Target: heme-binding protein from an unclassified *Mycobacterium*; the sequence may be one domain of it.

Target sequence: MMAGAVVLGGGAAAAQPPAPPPPAPPNCSPADWAGVRAGVAAAVSAYLYTHPPVNDFFATLKGQSREEMRPQVQQYMDANPQVRSELEAIRKPATDFLDRCR

Starting binder sequence: QNMEQIIFAFRIMFMSPEDAEDFEQIVDEMEEAEATGKKPKRKKSKVSKSQRRKLATEAAFYLEDVKEYKAAARAAQ

Predicted starting complex, target first:
Amino acid sequence: MMAGAVVLGGGAAAAQPPAPPPPAPPNCSPADWAGVRAGVAAAVSAYLYTHPPVNDFFATLKGQSREEMRPQVQQYMDANPQVRSELEAIRKPATDFLDRCR
Amino acid sequence: QNMEQIIFAFRIMFMSPEDAEDFEQIVDEMEEAEATGKKPKRKKSKVSKSQRRKLATEAAFYLEDVKEYKAAARAAQ
């Protein structure tokens, strides 16, 4: 199921052609994945603590249905592109992990 | 308390309005199917069948994240 893509090098400078790769990196284990996810969660928390207006916005979502939230979230992020960009960067370690270890 | 809402927000903030609307519908359908054991009636979709399949994958990841959060929150009580 996940046996196919064992080695994708880290950053853009490490992209490689078909040469035999070094041994698969050990940082694709379930423990590594759990650690990456915990780190992202901690970074989101730190971001919200240090950016009260963003935290306040997310607090307003409490109790709302998904239908109610959807346009509000998209409107807020459209109006606050720096917040969208920073939160995307905070998530990047998780998306990079999935790209590297799939 | 509102982590489920926050996780949803993180999924849709990078989507187009059409994708986010379809994603929301898929999540609702998947939750209903899990709760009732029945396949829900398909609602109209504004996105292509191929894009809807991609959004269904994202919806499955969202629901897994919510389940993991709820399990962790209960264990911390």

Everything below about structure and binding is computed; none of it has been measured in an assay.

## Variant 1: Ala9Glu

The change Ala9Glu, in the binder's first helix, is disfavored by the calculation, and the working design stays as it was. Ala9 packs against the target's Phe58 and Val73. With Glu9 the model no longer places the side chain with confidence. A likely reason is that a charged, longer side chain suits these greasy neighbors poorly.

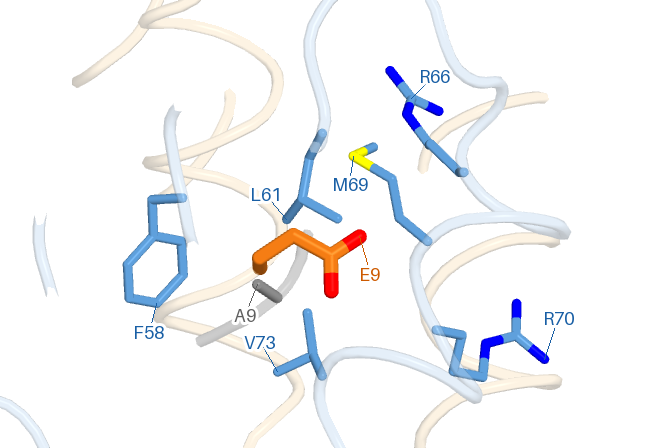
Ala9Glu beside the target's Phe58, Leu61, Arg66, Met69, Arg70 and Val73, with the old side chain gray, the new one orange and the target's residues blue. Each close-up shows one of several predicted models, with close polar atoms joined by dashes; the description keeps to bonds found in a majority of the models.

## Variant 2: Gln5Ile and Phe8Gln

Two changes in helix 1, Gln5Ile and Phe8Gln, together rank lower than the working design, which is kept. Gln5 rests on the target's Leu61 and Met69, and its side chain hydrogen-bonds to the backbone of Gln64. Phe8 covers Arg66, Met69 and Arg70. Neither replacement has a reliable modelled position. Ile5 cannot make the side-chain hydrogen bond and Gln8 has no aromatic ring, so either loss may contribute; the pair doesn't separate them.

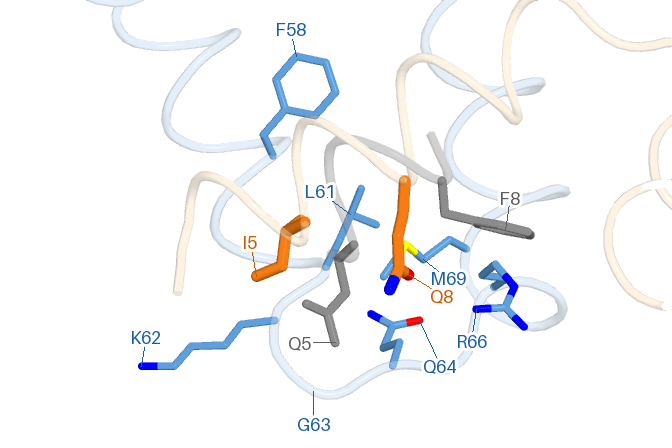
Gln5Ile and Phe8Gln beside the target's Phe58, Leu61, Lys62, Gly63, Gln64, Arg66 and Met69.

## Variant 3: Glu4Gln, Ser16Gln and Tyr62Phe

This variant combines Glu4Gln in helix 1, Ser16Gln in the following loop and Tyr62Phe in helix 3. Predicted affinity is about the same, and none of the changes is carried forward. Glu4 has no lasting contact with the target, and Gln4 only grazes Arg66. Ser16 loses its backbone hydrogen bond to Gln74, leaving Gln16 with a marginal touch there. Tyr62 hydrogen-bonds with Arg66, whereas Phe62 packs against it. That packing may offset the lost hydrogen bond, though the combination cannot show it.

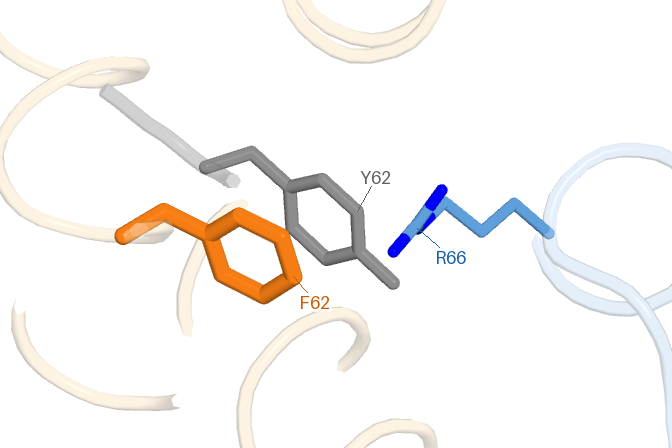
Tyr62Phe beside the target's Arg66.

## Variant 4: Tyr62Glu

Tyr62Glu, tried alone in helix 3, leaves the predicted affinity essentially level, so the working design keeps Tyr62. The tyrosine's hydrogen bond with the target's Arg66 disappears, and Glu62 settles into no lasting contact, despite carrying the opposite charge to that arginine. The small effect suggests that this hydrogen bond contributes little to the predicted binding.

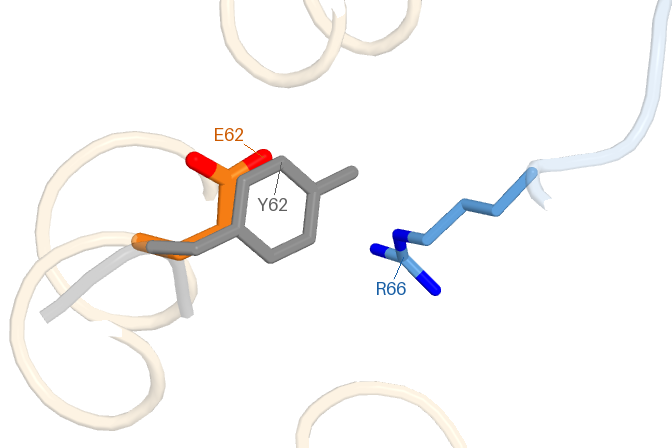
Tyr62Glu beside the target's Arg66.

## Variant 5: Met13Asp

With Met13Asp, near the end of helix 1, the binder is predicted to bind more weakly, and Met13 stays. The methionine packs on the target's Met77 and Leu87 while its backbone hydrogen-bonds to Arg84. Asp13 has no dependable modelled placement. A short, charged side chain probably makes a poor substitute for a long, greasy one between Met77 and Leu87.

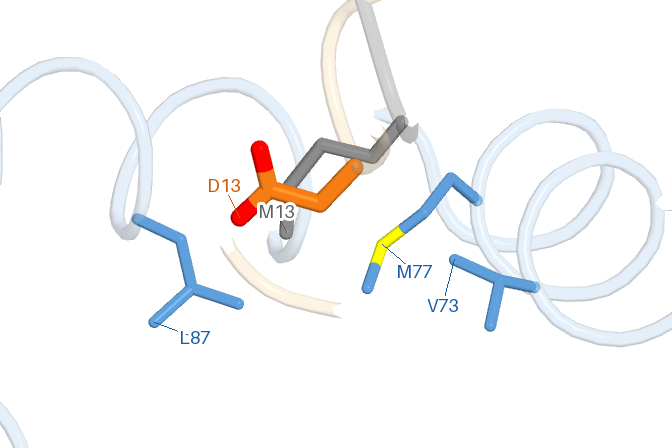
Met13Asp beside the target's Val73, Met77 and Leu87.

## Variant 6: Ile6Leu, Ile12Phe and Asp28Glu

Ile6Leu and Ile12Phe in helix 1, with Asp28Glu in helix 2, are together predicted to destabilize the complex. The working design is unchanged. Ile6 sits on the target's Phe58; Ile12 packs on Arg70 and Val73, with a backbone hydrogen bond to Gln74; Asp28 forms a salt bridge with Arg66. All of the new side chains are placed without confidence. Each change keeps the general character of the original, so altered size or shape may matter, but the result cannot be assigned to any one of them.

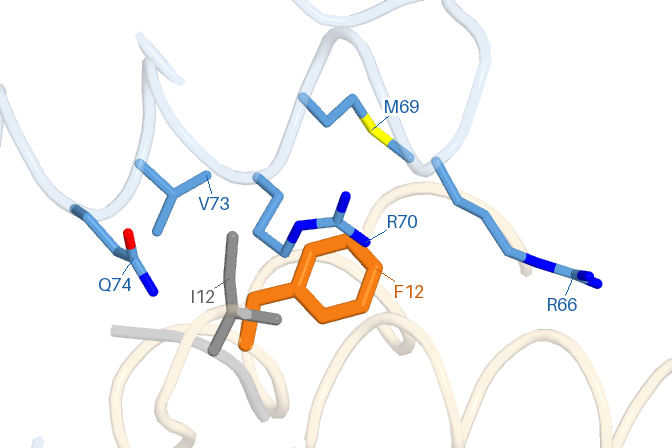
Ile12Phe beside the target's Arg66, Met69, Arg70, Val73 and Gln74.

## Variant 7: Glu24Leu

Predicted affinity rises with Glu24Leu, in helix 2, and Leu24 joins the working design. Glu24 has mixed surroundings: a salt bridge with the target's Arg70, a hydrogen bond to the backbone of Glu67, and the like charge of Glu67 itself close by. Leu24 gives up the polar contacts and packs on Arg66 and Arg70. Removing the repulsion from Glu67 may be worth more than the lost salt bridge.

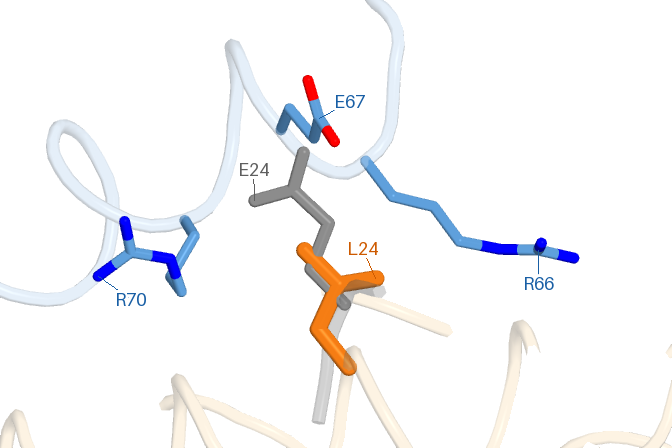
Glu24Leu beside the target's Arg66, Glu67 and Arg70.

## Variant 8: Leu24Lys

At the same position, Leu24Lys ranks far lower, and Leu24 is retained. The leucine packs on the target's Arg66 and Arg70; the lysine has no confident location in the model. Lysine shares its positive charge with both arginines, so repulsion is a plausible cause.

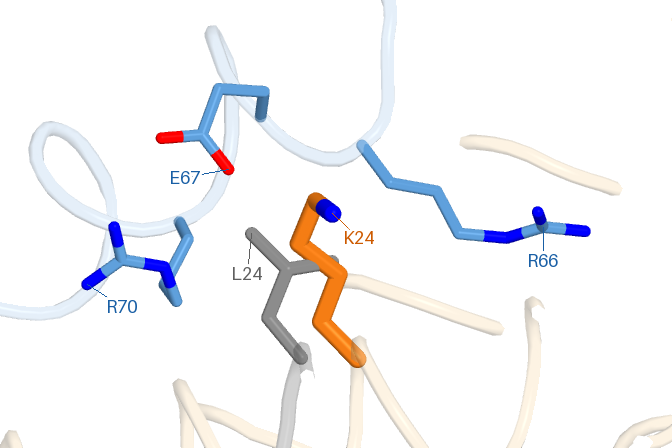
Leu24Lys beside the target's Arg66, Glu67 and Arg70.

## Variant 9: Phe8Tyr

Phe8Tyr, in helix 1, is disfavored by the calculation, so the working design keeps Phe8. Both side chains pack on the target's Arg66 and Met69, and Tyr8 adds a hydrogen bond to the backbone of Arg66. These contacts do not explain the lower rank. One possibility is that the added polar group carries a cost that the new hydrogen bond does not repay here.

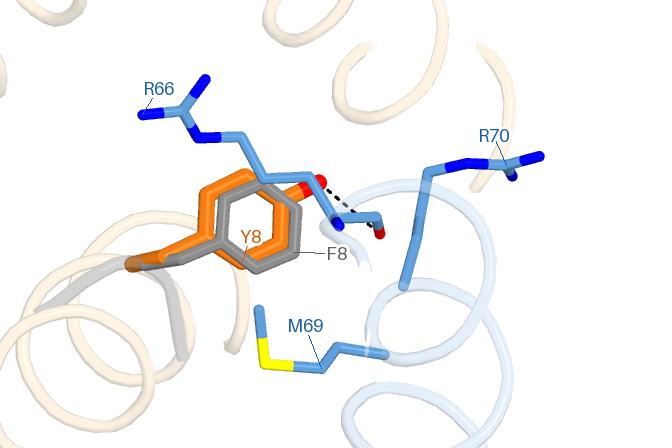
Phe8Tyr beside the target's Arg66, Met69 and Arg70.

## Variant 10: Phe14Gly

Phe14Gly, in the loop after helix 1, is predicted to bind more tightly, and Gly14 is carried forward. Phe14 packs on the target's Leu87, Glu88 and Arg91, while Gly14 keeps only a slight touch on Glu88. Elsewhere, the binder's Asn2 shifts its contacts from Lys62 toward Asn55 and Phe58. The direct contacts would not suggest a gain; perhaps the loop benefits from glycine's small size and flexibility.

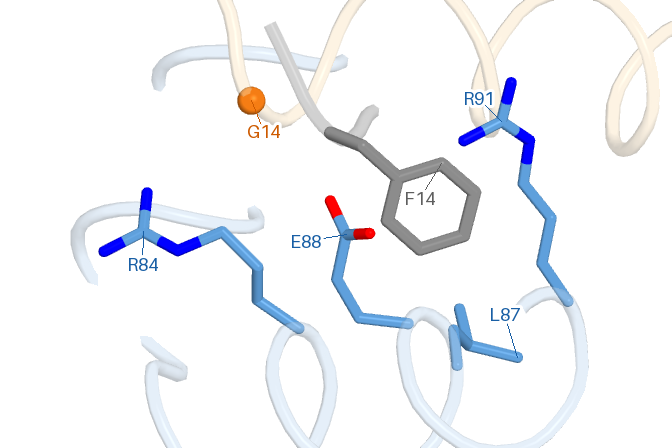
Phe14Gly beside the target's Arg84, Leu87, Glu88 and Arg91.

## Variant 11: Phe10Leu

The calculation favors Phe10Leu, in helix 1, and Leu10 enters the working design. Old and new side chains pack on the same target residues, Val44, Leu87 and Arg91. Nearby, the binder's Asn2 returns to Lys62 and the backbone of Phe58, and Gln5 packs on Met69. Since Leu10 stays greasy but is smaller, an easier fit is a reasonable inference.

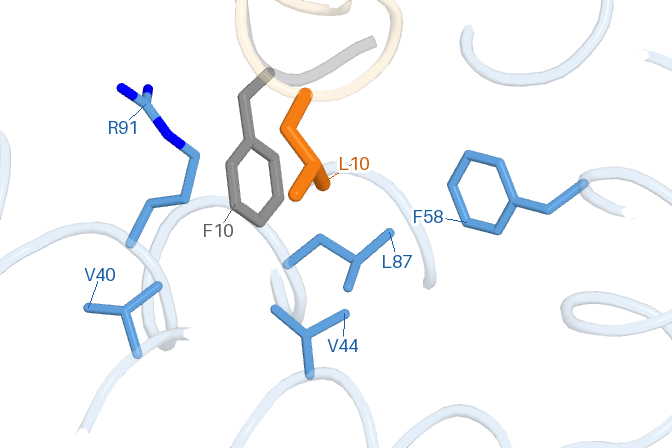
Phe10Leu beside the target's Val40, Val44, Phe58, Leu87 and Arg91.

## Variant 12: Gln1Met, Leu10Phe and Glu68Lys

Gln1Met at the binder's start, Leu10Phe in helix 1 and Glu68Lys in helix 3 together bring a large fall in predicted affinity. The working design stands. Gln1 has only a faint contact with the target's Lys62, and Met1 has none that lasts. Phe10 keeps Val44 but exchanges Leu87 and Arg91 for Leu48. Glu68 has a salt bridge with Arg37, which Lys68 cannot form because both residues are positive. That reversal may weigh heavily, but the changes are not separated.

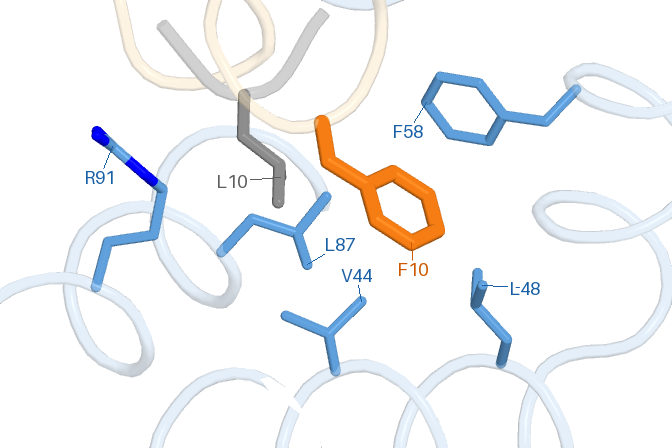
Leu10Phe beside the target's Val44, Leu48, Phe58, Leu87 and Arg91.

## Variant 13: Met13Lys, Glu34Met and Glu68Ala

Met13Lys in helix 1, Glu34Met in helix 2 and Glu68Ala in helix 3 make a variant predicted to bind far more weakly; none is kept. Lys13 still packs on the target's Met77, Leu87 and Glu88 but loses the backbone hydrogen bond to Arg84. Position 34 has no lasting contact before or after. Ala68 loses the salt bridge with Arg37. A charge placed among greasy residues and a missing salt bridge could both hurt, in unknown shares.

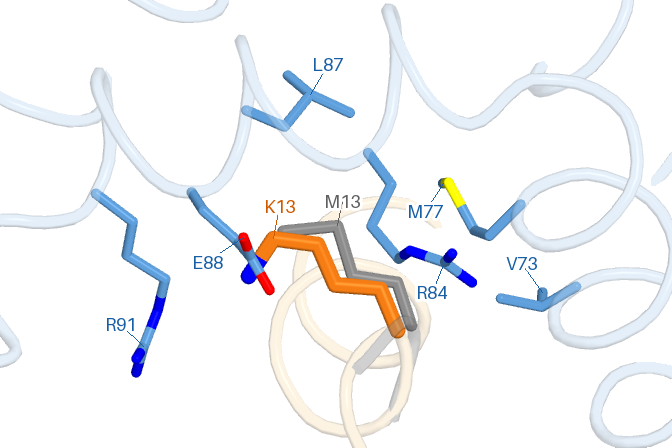
Met13Lys beside the target's Val73, Met77, Arg84, Leu87, Glu88 and Arg91.

## Variant 14: Gln5Asn, Leu10Trp and Val27Asp

Gln5Asn and Leu10Trp in helix 1, plus Val27Asp in helix 2, rank far below the working design, which remains in place. Gln5 packs on the target's Leu61 and Met69, Leu10 on Val44, Leu87 and Arg91, and Val27 on Arg66. None of the replacements is confidently positioned. Tryptophan's bulk may be hard to fit at position 10, though the other changes could be equally responsible.

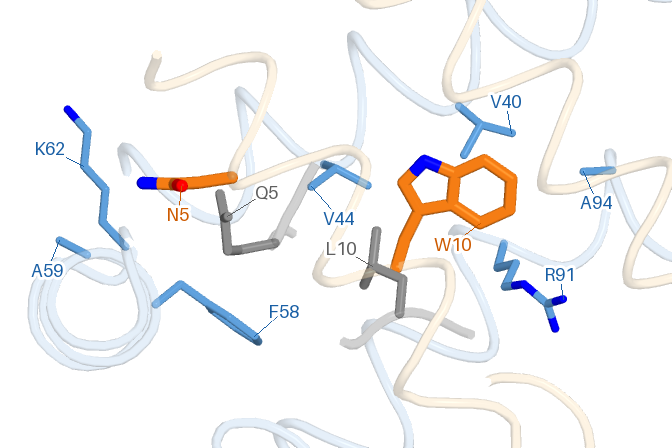
Leu10Trp and Gln5Asn beside the target's Val40, Val44, Phe58, Ala59, Lys62, Arg91 and Ala94.

## Variant 15: Leu10Glu and Met13Val

Leu10Glu and Met13Val, both in helix 1, lower the predicted affinity as a pair, and both original residues stay. Glu10 gains a salt bridge with the target's Arg91 but leaves Val44 and Leu87. Val13 still packs on Met77 and Leu87 and keeps the backbone hydrogen bond to Arg84. The salt bridge may not repay the lost greasy contacts, but Met13Val could also contribute.

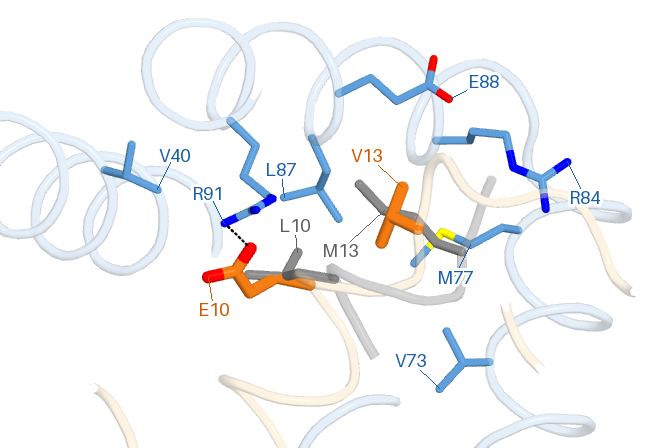
Met13Val and Leu10Glu beside the target's Val40, Val73, Met77, Arg84, Leu87, Glu88 and Arg91.

## Variant 16: Gln1Asn and Asp28Asn

Gln1Asn at the binder's start and Asp28Asn in helix 2 are together predicted to stabilize the complex, and both are carried forward. Position 1 keeps its marginal touch on the target's Lys62. In the current model Asp28 lies near the like-charged Glu67; Asn28 hydrogen-bonds with that glutamate instead. Relief of repulsion is a likely contributor, although Gln1Asn is not tested separately.

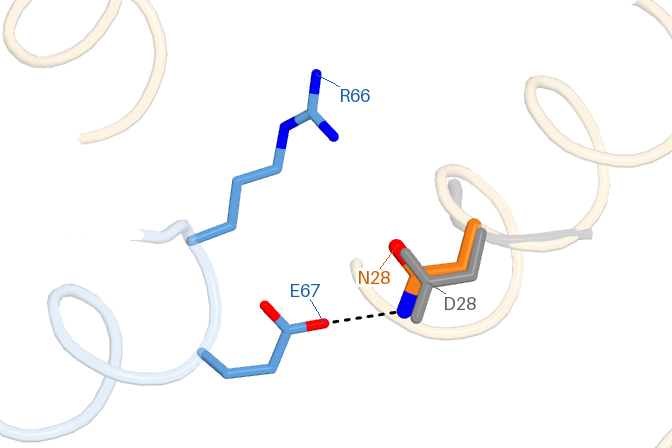
Asp28Asn beside the target's Arg66 and Glu67.

## Variant 17: Gly14Tyr

Gly14Tyr, in the loop after helix 1, is predicted to bind more weakly, so Gly14 remains. The glycine only brushes the target's Glu88, whereas Tyr14 packs on it and hydrogen-bonds with Arg91. The added contacts do not account for the result. A large side chain may burden this loop in ways the contacts do not show.

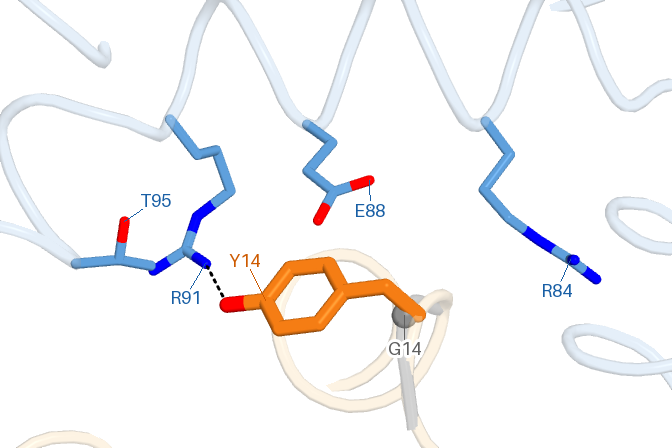
Gly14Tyr beside the target's Arg84, Glu88, Arg91 and Thr95.

## Variant 18: Phe8Tyr, Phe61Asn and Lys70Arg

Phe8Tyr in helix 1 appears with Phe61Asn and Lys70Arg in helix 3. The combination ranks higher, and all of its changes enter the working design. Tyr8 keeps the packing on the target's Arg66, Met69 and Arg70 and adds a hydrogen bond to the backbone of Arg66. Asn61 gives up contact with Trp33 and nearly all contact with Leu98. Arg70 of the binder comes near the like-charged Arg66, which is unlikely to help by itself. The contacts do not identify the source of the gain.

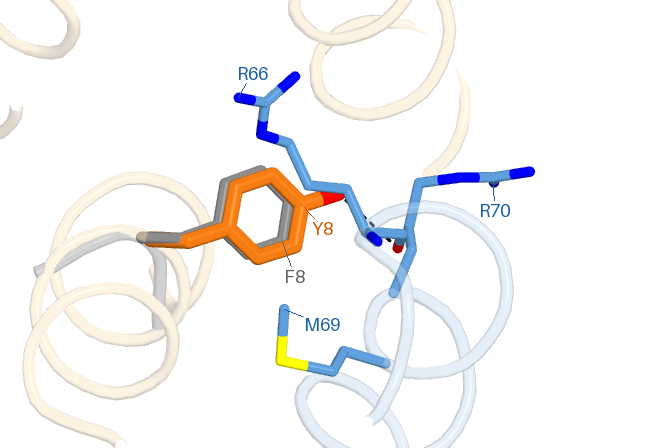
Phe8Tyr beside the target's Arg66, Met69 and Arg70.

## Variant 19: Arg11Pro

Arg11Pro, in helix 1, makes little difference to the predicted affinity, and the working design keeps Arg11. That arginine lies near the target's like-charged Arg91, while Pro11 only skims it. Asn2 also moves from Lys62 and Phe58 to Asn55. Relief from repulsion may be offset by proline's poor fit within a helix.

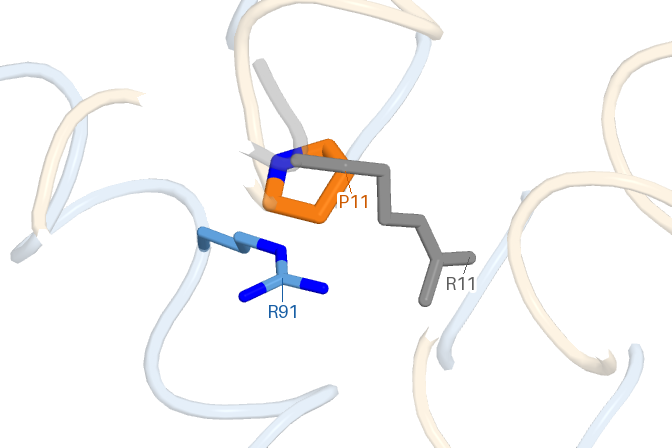
Arg11Pro beside the target's Arg91.

## The resulting design

The best design is the one reached with variant 18. It is predicted to bind far better than the starting binder and carries Asn1, Tyr8, Leu10, Gly14, Leu24, Asn28, Asn61 and Arg70.

Final binder sequence: NNMEQIIYALRIMGMSPEDAEDFLQIVNEMEEAEATGKKPKRKKSKVSKSQRRKLATEAANYLEDVKEYRAAARAAQ

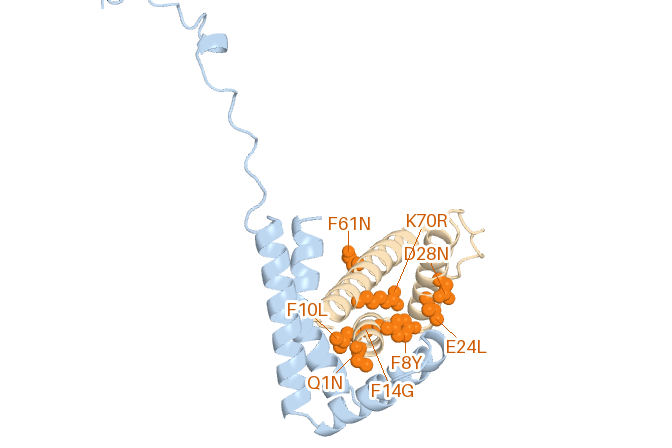
The whole final complex, with the target pale blue, the binder pale orange and the side chains that differ from the start shown as orange spheres.

## What this target wants from a binder

The predictions favor a greasy first helix. Ala9 suits the space by Phe58 and Val73, where glutamate is disfavored. Leucine at position 10 ranks above phenylalanine; tryptophan and glutamate appear only in losing combinations. Met13 serves Met77 and Leu87 well, and aspartate there is disfavored. An aromatic residue at position 8 covers Arg66 and Met69, but the choice between phenylalanine and tyrosine remains open: tyrosine loses alone and later appears in a favored combination.

In helix 2, position 24 lies among Arg66, Glu67 and Arg70. Leucine is favored there over either charge, with lysine especially poor. Asn28 may ease repulsion from Glu67, though its hydrogen bond is absent from the final model.

In helix 3, Asp65 and Glu68 form salt bridges with Arg37. Losing the negative charge at 68 accompanies large predicted losses, always alongside other changes. Position 62 appears tolerant.

The loop at position 14 favors glycine over phenylalanine or tyrosine, a reminder that more contacts need not mean tighter predicted binding. The pattern to avoid is charge against the greasy patch, positive charge beside the target's arginines at position 24, and bulk in that loop.